Student: The target is a PemK-like protein from the Terrabacteria group: MHEPEVYDVWLMRVEFPDHPGVGKIRPVIVTRVEGDRVSGIVVKVTSVTTWNGPGDVPLLDWRQEGLYKPSVARCSQRFWFGDGDLLKYFGRLSLRDANDLDAGLDATGDIPPHRQSRP

The starting minibinder is: DKKQREAEKEFRKFVKDNGLTKNQKYVLMYVYNDLSDKDKETMTPKEVYDKPKKHYAGNPELFGLSEDQ

Backbone model:
């Protein structure tokens, strides 16, 4: 079992904002790992690649990172994950995409992560 | 909506009937969820399965496949 690490790309169930407990499996990127090594914070990855501002980070190496389509990390949409929430490991961000992610996180700074309902 | 729920039910049946692992199911749902609405309505589960199989052919572990060999 791969323990989560910052810059990991995983599949995770992410709930819709207006429908607690209803969601879909999509890629996420780990941005923080808590001391328990099984929980932390992710940002959402989406194939809707329209630039929305400094918090949307195009993933330039998306194919190498395990993704099916060109995608962005949406640093404004953050979620807590807990033990068992990360479903499938794809890989880790390339160095350049990780650097761009850090910049996107800095640009969106004080956004609190969502705590999801149990599905 | 109703068509997407019926399509997901059909995918779950496909996974059950074809011995796919849970990891393959997760990847298939990711690929399915990222399809256009038109494709979601018109593609069979086998057609959807074939997309990640082709896409990940160079890295079959990512789709949870072992190549036959």
């Amino acid at each position: 079992m791969h323990e989560p690490e910052v810059y990991d790309v995983w599949l995770m169930r992410v709930e819709f904002p207006d429908h607690p407990g209803v969601g879909k499996i999509r890629p996420v990127i780990v941005t923080r790992v808590e001391g328990d090594r099984v929980s932390g914070i992710v940002v959402k990855v989406t194939s809707v690649t329209t630039w929305n501002g400094p918090g949307d980070v195009p993933l330039l190496d998306w194919r190498q990172e395990g993704l099916y389509k060109p995608s962005v990390a949406r640093c404004s949409q953050r979620f807590w994950f807990g033990d068992g929430d990360l479903l499938k490991y794809f890989g880790r961000l390339s160095l350049r995409d990780a650097n761009d992610l850090d910049a996107g996180l800095d640009a969106t700074g004080d956004i609190p992560p969502h705590r999801q309902s149990r599905p | 909506d109703k068509k997407q729920r019926e399509a997901e039910k059909e995918f779950r049946k496909f996974v059950k009937d074809n011995g796919l692992t849970k990891n393959q199911k997760y990847v298939l749902m990711y690929v399915y969820n990222d399809l256009s609405d038109k494709d979601k309505e018109t593609m069979t589960p086998k057609e959807v399965y074939d997309k990640p199989k082709k896409h990940y052919a160079g890295n079959p572990e990512l789709f949870g496949l072992s190549e036959d060999q």

Tutor: All the structures and outcomes here come from computation, not from experiment.

Student: What happens when the binder takes Tyr30Phe, Lys51Asp, Pro52Glu and Tyr56Leu?

Tutor: Tyr30, on helix 2, nestles among the target's Leu11, Pro27, Leu67, Tyr68 and Phe90 and hydrogen-bonds to the Tyr68 backbone. On helix 4, Lys51 packs and hydrogen-bonds with target Tyr68, Pro52 grazes it, and Tyr56 bonds to the backbone of target Gly66. The variant scores far below the starting design, our reference, and cannot be placed reliably on the target. Lost hydrogen bonds may contribute, but no single mutation can be blamed.

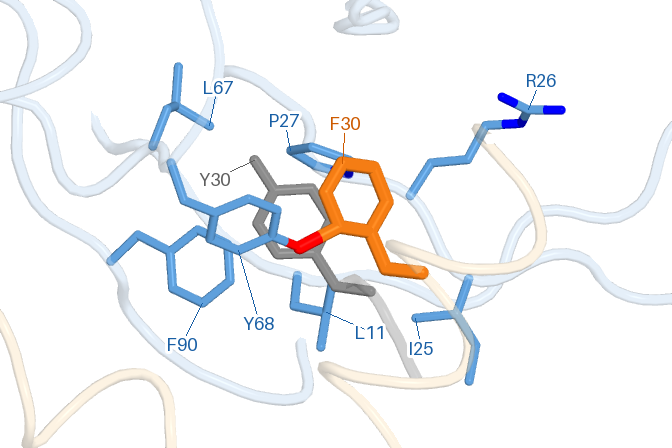
Tyr30Phe, with the old side chain gray, the new one orange, and target residues including Leu11, Pro27 and Tyr68 blue. Dashes in these pictures mark polar contacts in a single prediction; the text counts only contacts that most of the models share.

Student: What about Asn23Ser with Lys53Ala?

Tutor: Asn23, on helix 2, rests against target Lys88, while Lys53, on helix 4, has no lasting target contact. The pair is predicted to be helpful, and this variant becomes the reference. Ser23 keeps the packing and adds a hydrogen bond to Lys88. Its small hydroxyl may suit the lysine's amine, though Ala53, still off the interface, could also contribute.

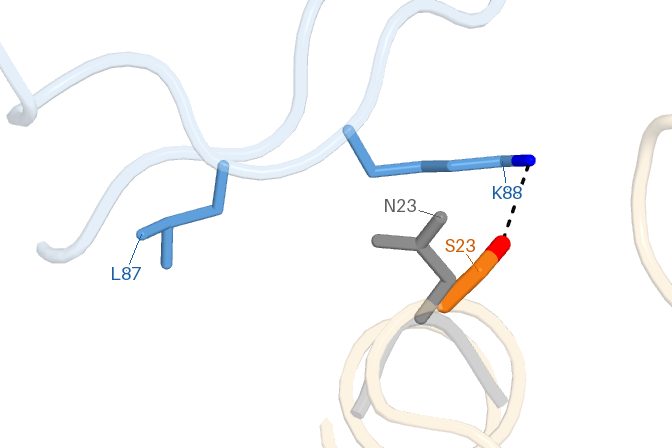
Asn23Ser beside target Leu87 and Lys88.

Student: And Pro52Ala alone?

Tutor: In the reference, Pro52 makes no consistent contact with the target. The variant scores above it and takes its place. Ala52 has no partner either, but binder Asp1 now touches target Val22, and binder Asn33 bonds to the backbone of target Ile25. Alanine generally suits helices better than proline, so the benefit may come through the binder's shape.

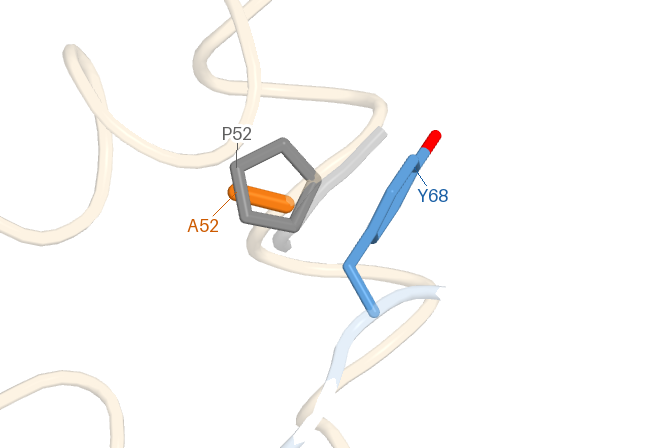
Pro52Ala with target Tyr68.

Student: How do Leu20Gly, Met43Leu, Lys51Leu and Ser66Gly fare?

Tutor: Lys51 lies against target Tyr68, and the others are loop residues off the interface. Together the mutations are predicted to be helpful, and all are carried forward. Leu51 only brushes Tyr68, binder Ser23 gains packing against target Lys88, and binder Asp34 loses its packing and salt bridge with target Lys69. The binder's Asp1 contact goes too. These shifts don't readily explain the gain.

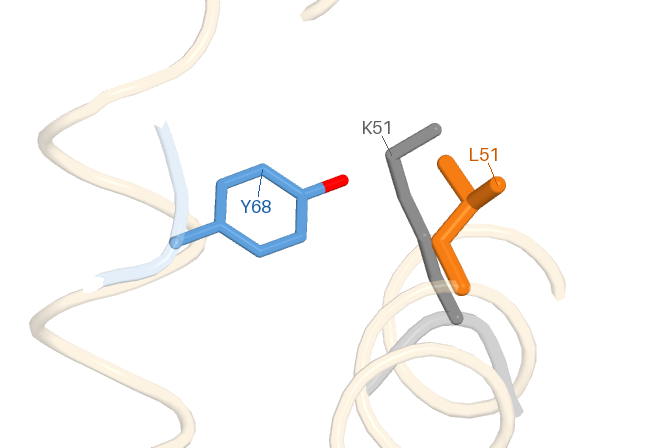
Lys51Leu near target Tyr68.

Student: What does Tyr30Phe do by itself?

Tutor: Tyr30 still sits in its hydrophobic patch, bonded to the backbone of target Tyr68. Removing its hydroxyl is predicted to be very harmful. Phe30 retains most of the packing but loses that bond and the contact with target Leu67, while binder His55 lets go of target Arg63. Binder Asp34 regains its salt bridge, without rescuing the variant. The hydroxyl probably anchors the ring in a way packing alone cannot.

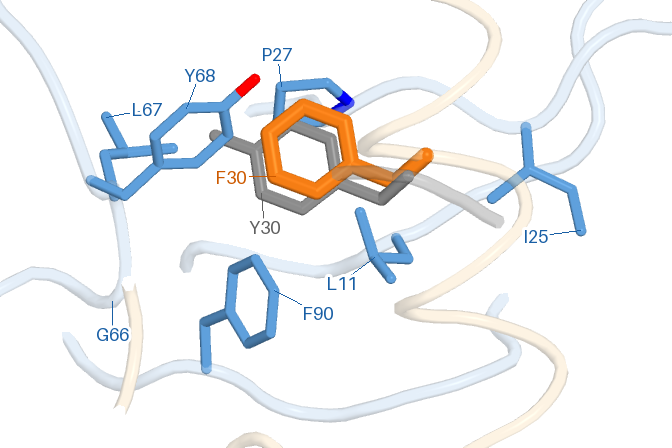
Tyr30Phe among target Leu11, Pro27, Leu67, Tyr68 and Phe90.

Student: And its neighbor, with Val31Ser?

Tutor: Val31, on helix 2, presses against target Tyr68. This variant scores far below the reference. Ser31 still reaches Tyr68, and binder Met29 gains contact with target Ile25, but binder His55 again loses target Arg63. A small polar side chain is probably a poorer partner for the aromatic ring than valine's methyl groups.

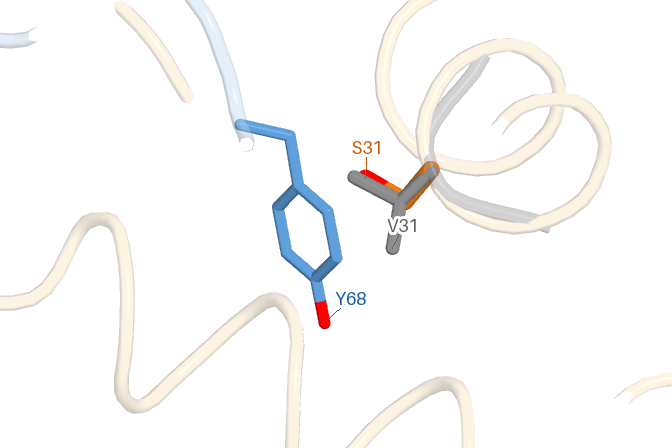
Val31Ser beside target Tyr68.

Student: What comes of Asp34His?

Tutor: Asp34, also on helix 2, hydrogen-bonds to target Ser47 and, through its own backbone, to target Lys69. The mutation is predicted to be very harmful, leaving no trustworthy model of the complex. A bulky, mostly neutral ring may be unable to replace a compact carboxylate between a hydroxyl and a lysine.

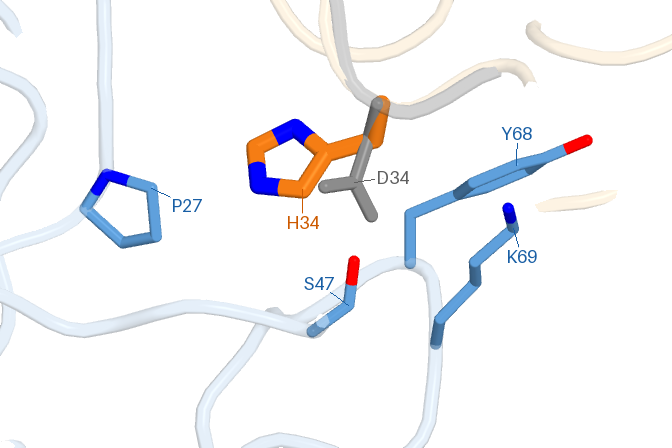
Asp34His overlaid on the reference pose, near target Ser47, Tyr68 and Lys69.

Student: Suppose Glu8Asn, Tyr30Asn, Val31Ile and Asn33His come together?

Tutor: Glu8, on helix 1, skims target Lys24, and Asn33, on helix 2, packs against it. Tyr30 and Val31 both meet target Tyr68. The combination scores far below the reference, and its placement is uncertain. Losing the Tyr30 ring and hydroxyl is a plausible cause, though the other mutations may add to it.

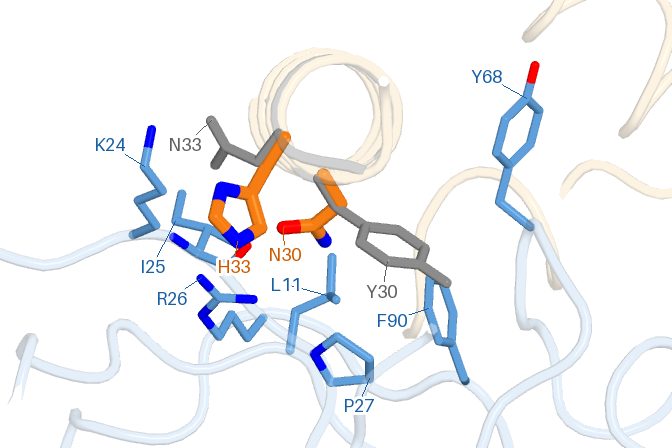
Tyr30Asn and Asn33His overlaid on the reference pose, with target Lys24, Pro27 and Tyr68.

Student: What about Tyr26Val, Val27Phe, Asn33Trp and His55Tyr?

Tutor: Along helix 2, Tyr26 covers target Ile25 and Leu87, Val27 meets target Lys88 and Phe90, and Asn33 touches target Lys24. His55, on helix 4, packs against the target's Arg63 and Tyr68 and bonds to its Arg63 and Leu67 backbone. The set is predicted to be very harmful, with no dependable pose. Shrinking one side chain while enlarging the others may spoil the fit.

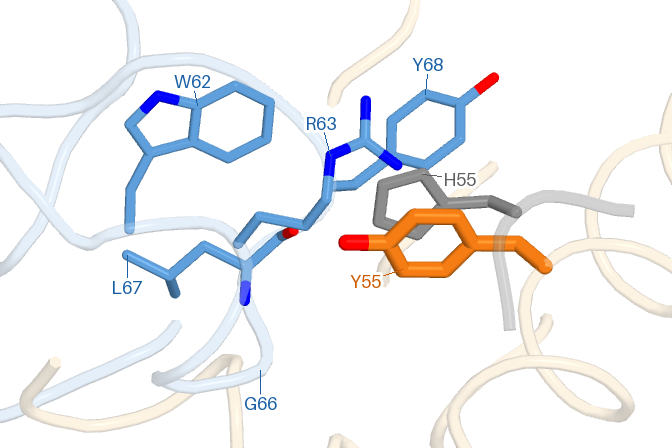
His55Tyr overlaid on the reference pose, near target Arg63, Leu67 and Tyr68.

Student: And Glu8Ala?

Tutor: Glu8 makes only glancing contact with target Lys24. The mutation is predicted to be harmless, scoring about level with the reference, which stays. Ala8 has no lasting partner, suggesting that this position contributes little here.

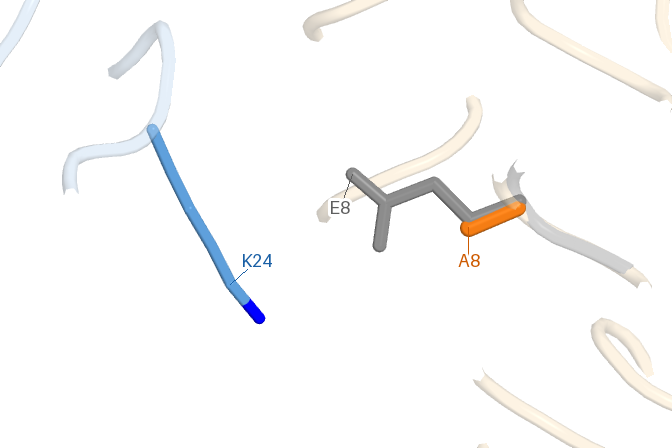
Glu8Ala with target Lys24.

Student: How about Tyr26Phe, Met29Phe and Asp34Thr?

Tutor: Tyr26 lies on target Ile25 and Leu87, Met29 on the same helix grazes Ile25, and Asp34 bonds to target Ser47 and Lys69. The variant scores far below the reference and has no reliable placement. Replacing Asp34 is a suspect, given the histidine result, but so are the lost hydroxyl and possible crowding near Ile25.

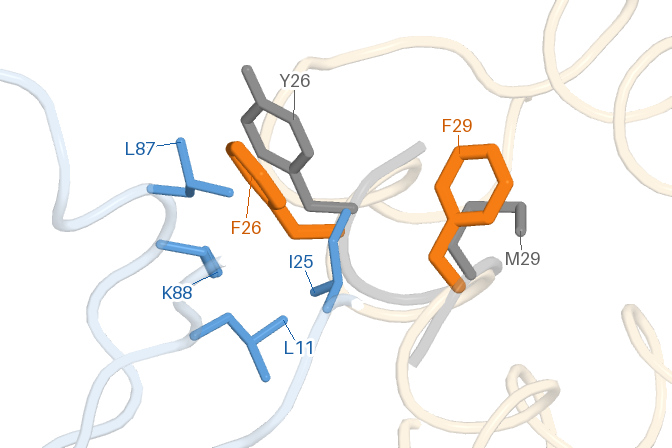
Tyr26Phe and Met29Phe overlaid on the reference pose, by target Ile25 and Leu87.

Student: What do Tyr30His, Asn33Gly and Tyr56Phe give?

Tutor: Tyr30 and Tyr56 bond to the target backbone at Tyr68 and Gly66, respectively, and Asn33 leans on target Lys24. These mutations are predicted to be very harmful. His30 bonds to the backbone of target Ile25 instead and loses target Leu67 and Phe90. Gly33 has no steady contact, and Phe56 trades its bond for packing on target Tyr68. Contacts also shift at binder Tyr26, Val27 and Asp34, so helix 2 may sit differently.

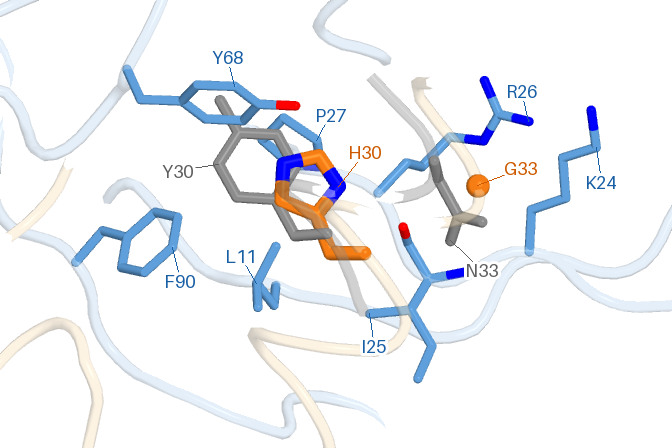
Tyr30His and Asn33Gly with target Lys24, Ile25, Pro27 and Tyr68.

Student: And Val31Thr, Asp34Glu, Leu51Gln and Tyr56Trp?

Tutor: Val31 and, faintly, Leu51 touch target Tyr68. Asp34 bonds to target Ser47 and Lys69, and Tyr56 to target Gly66. The variant scores below the reference. Those bonds survive, Thr31, Glu34 and Trp56 all pack against Tyr68, and Gln51 hydrogen-bonds to it. However, binder Tyr30 loses packing with target Leu67, as does binder His55 with target Arg63. The added contacts may displace more useful ones.

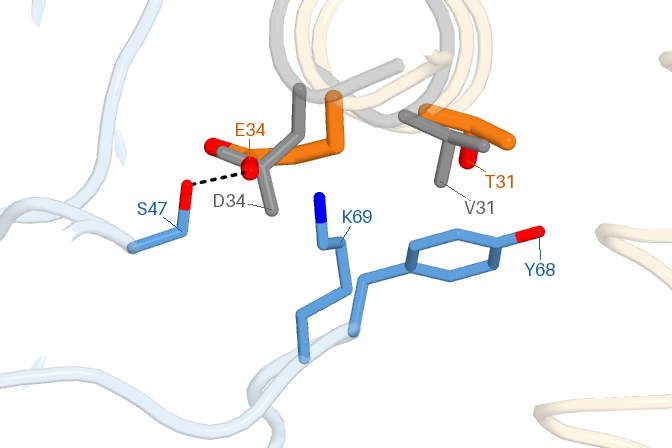
Asp34Glu and Val31Thr beside target Ser47, Tyr68 and Lys69.

Student: What happens with Thr21Ser, Glu61Arg and Glu67Asp?

Tutor: All sit in binder loops. Thr21 has no regular partner, Glu61 bonds through its backbone to target Lys88, and Glu67 forms a salt bridge with that lysine. The variant scores above the reference and replaces it. Arg61 keeps the backbone bond and adds bonds to the backbone of target Tyr89 and Phe90. Ser21 and Asp67 make no steady contact, and binder Ser23 loses its packing on Lys88. Arginine's reach may outweigh the lost salt bridge and the nearby like charge, though its effect isn't isolated.

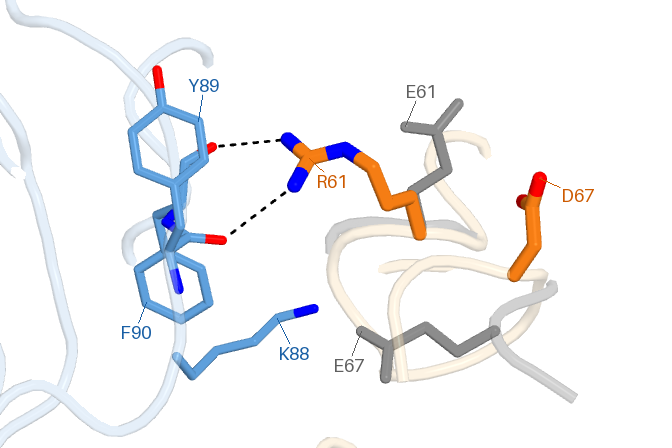
Glu61Arg and Glu67Asp near target Lys88, Tyr89 and Phe90.

Student: How does Asn33Thr do?

Tutor: Asn33 packs against target Lys24 and bonds to the backbone of target Ile25. Threonine is predicted to be harmful. It merely brushes target Lys24, Ile25 and Arg26, while binder Glu8 switches its salt bridge from target Lys24 to Arg13. Asparagine's amide probably reaches a backbone partner that the shorter, branched threonine cannot.

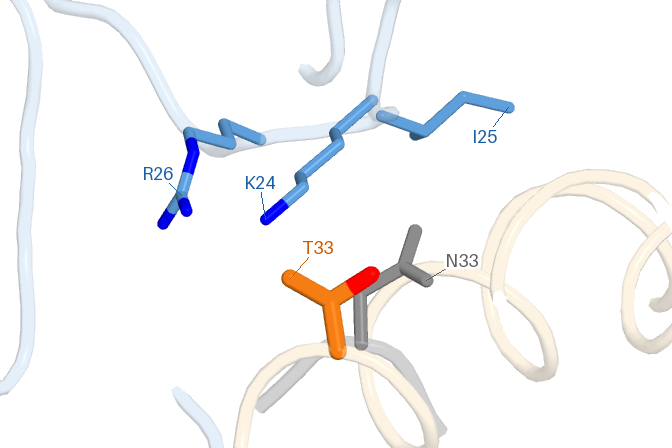
Asn33Thr beside target Lys24, Ile25 and Arg26.

Student: What about Val27Thr, Val31Ala and Gln69Leu?

Tutor: Val27 rests on target Lys88 and Phe90, Val31 on target Tyr68, and the binder's terminal Gln69 grazes target Met1. This variant scores below the reference. Thr27 exchanges its packing for a hydrogen bond to Lys88, Ala31 still touches Tyr68, and Leu69 has no stable partner. New backbone bonds from binder Ser23 and Leu62 to Lys88 apparently cannot make up for reduced hydrophobic packing.

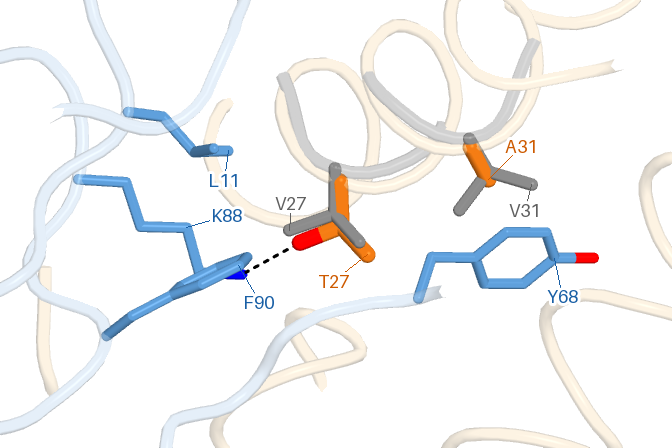
Val27Thr and Val31Ala with target Leu11, Tyr68, Lys88 and Phe90.

Student: And Val27Ile?

Tutor: This adds a carbon where valine meets target Lys88 and Phe90, and it is predicted to be harmful. Ile27 keeps Phe90 but loses Lys88, and binder Arg61 loses its backbone bond to that lysine. The site seems sensitive to size as well as polarity.

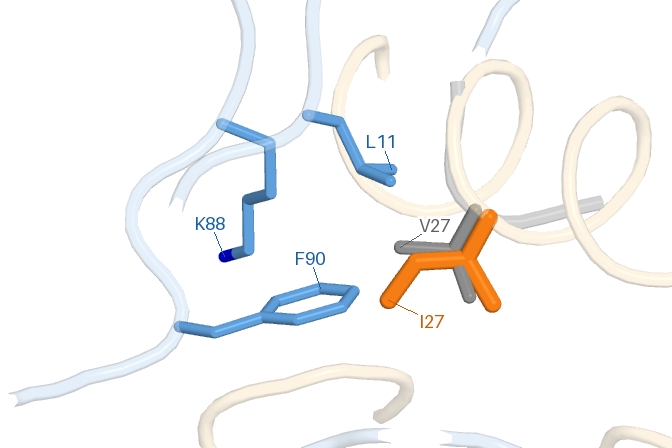
Val27Ile near target Leu11, Lys88 and Phe90.

Student: Which design is best overall?

Tutor: The one carrying Leu20Gly, Thr21Ser, Asn23Ser, Met43Leu, Lys51Leu, Pro52Ala, Lys53Ala, Glu61Arg, Ser66Gly and Glu67Asp. It scores far above the start, with a confidently predicted interface. Its sequence is: DKKQREAEKEFRKFVKDNGGSKSQKYVLMYVYNDLSDKDKETLTPKEVYDLAAKHYAGNPRLFGLGDDQ

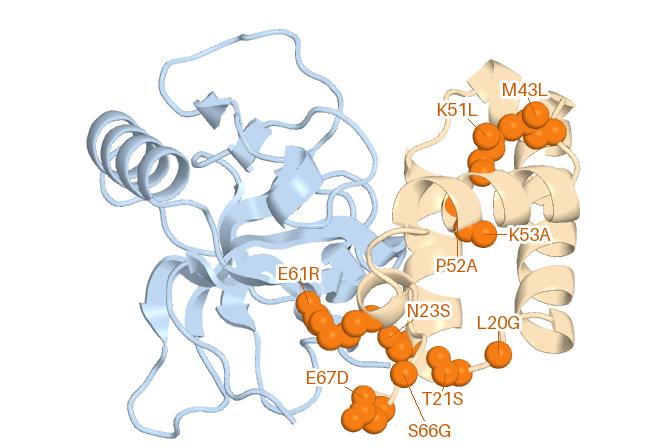
The final complex, with the target pale blue, the binder pale orange and side chains that differ from the start as orange spheres.

Student: So what does this target want from a binder?

Tutor: The predictions favor a closely fitting helix 2. At its center is Tyr30, with its ring in the target's hydrophobic patch and its hydroxyl bonded to the target backbone. Around it they favor compact, nonpolar valines at 27 and 31, an amide at 33 for the backbone of target Ile25, and a short carboxylate at 34 for target Ser47. Binder Tyr26 adds packing, and His55 and Tyr56 add hydrogen bonds, though none is varied alone.

At the edges, the favored binders have alanine rather than proline at 52 and, on evidence from combined mutations, serine at 23 and arginine at 61 facing the target's Lys88 to Phe90 strand. The predictions argue against removing the Tyr30 hydroxyl, making the valines polar or enlarging Val27, and against adding hydrogen bonds at the expense of the central packing.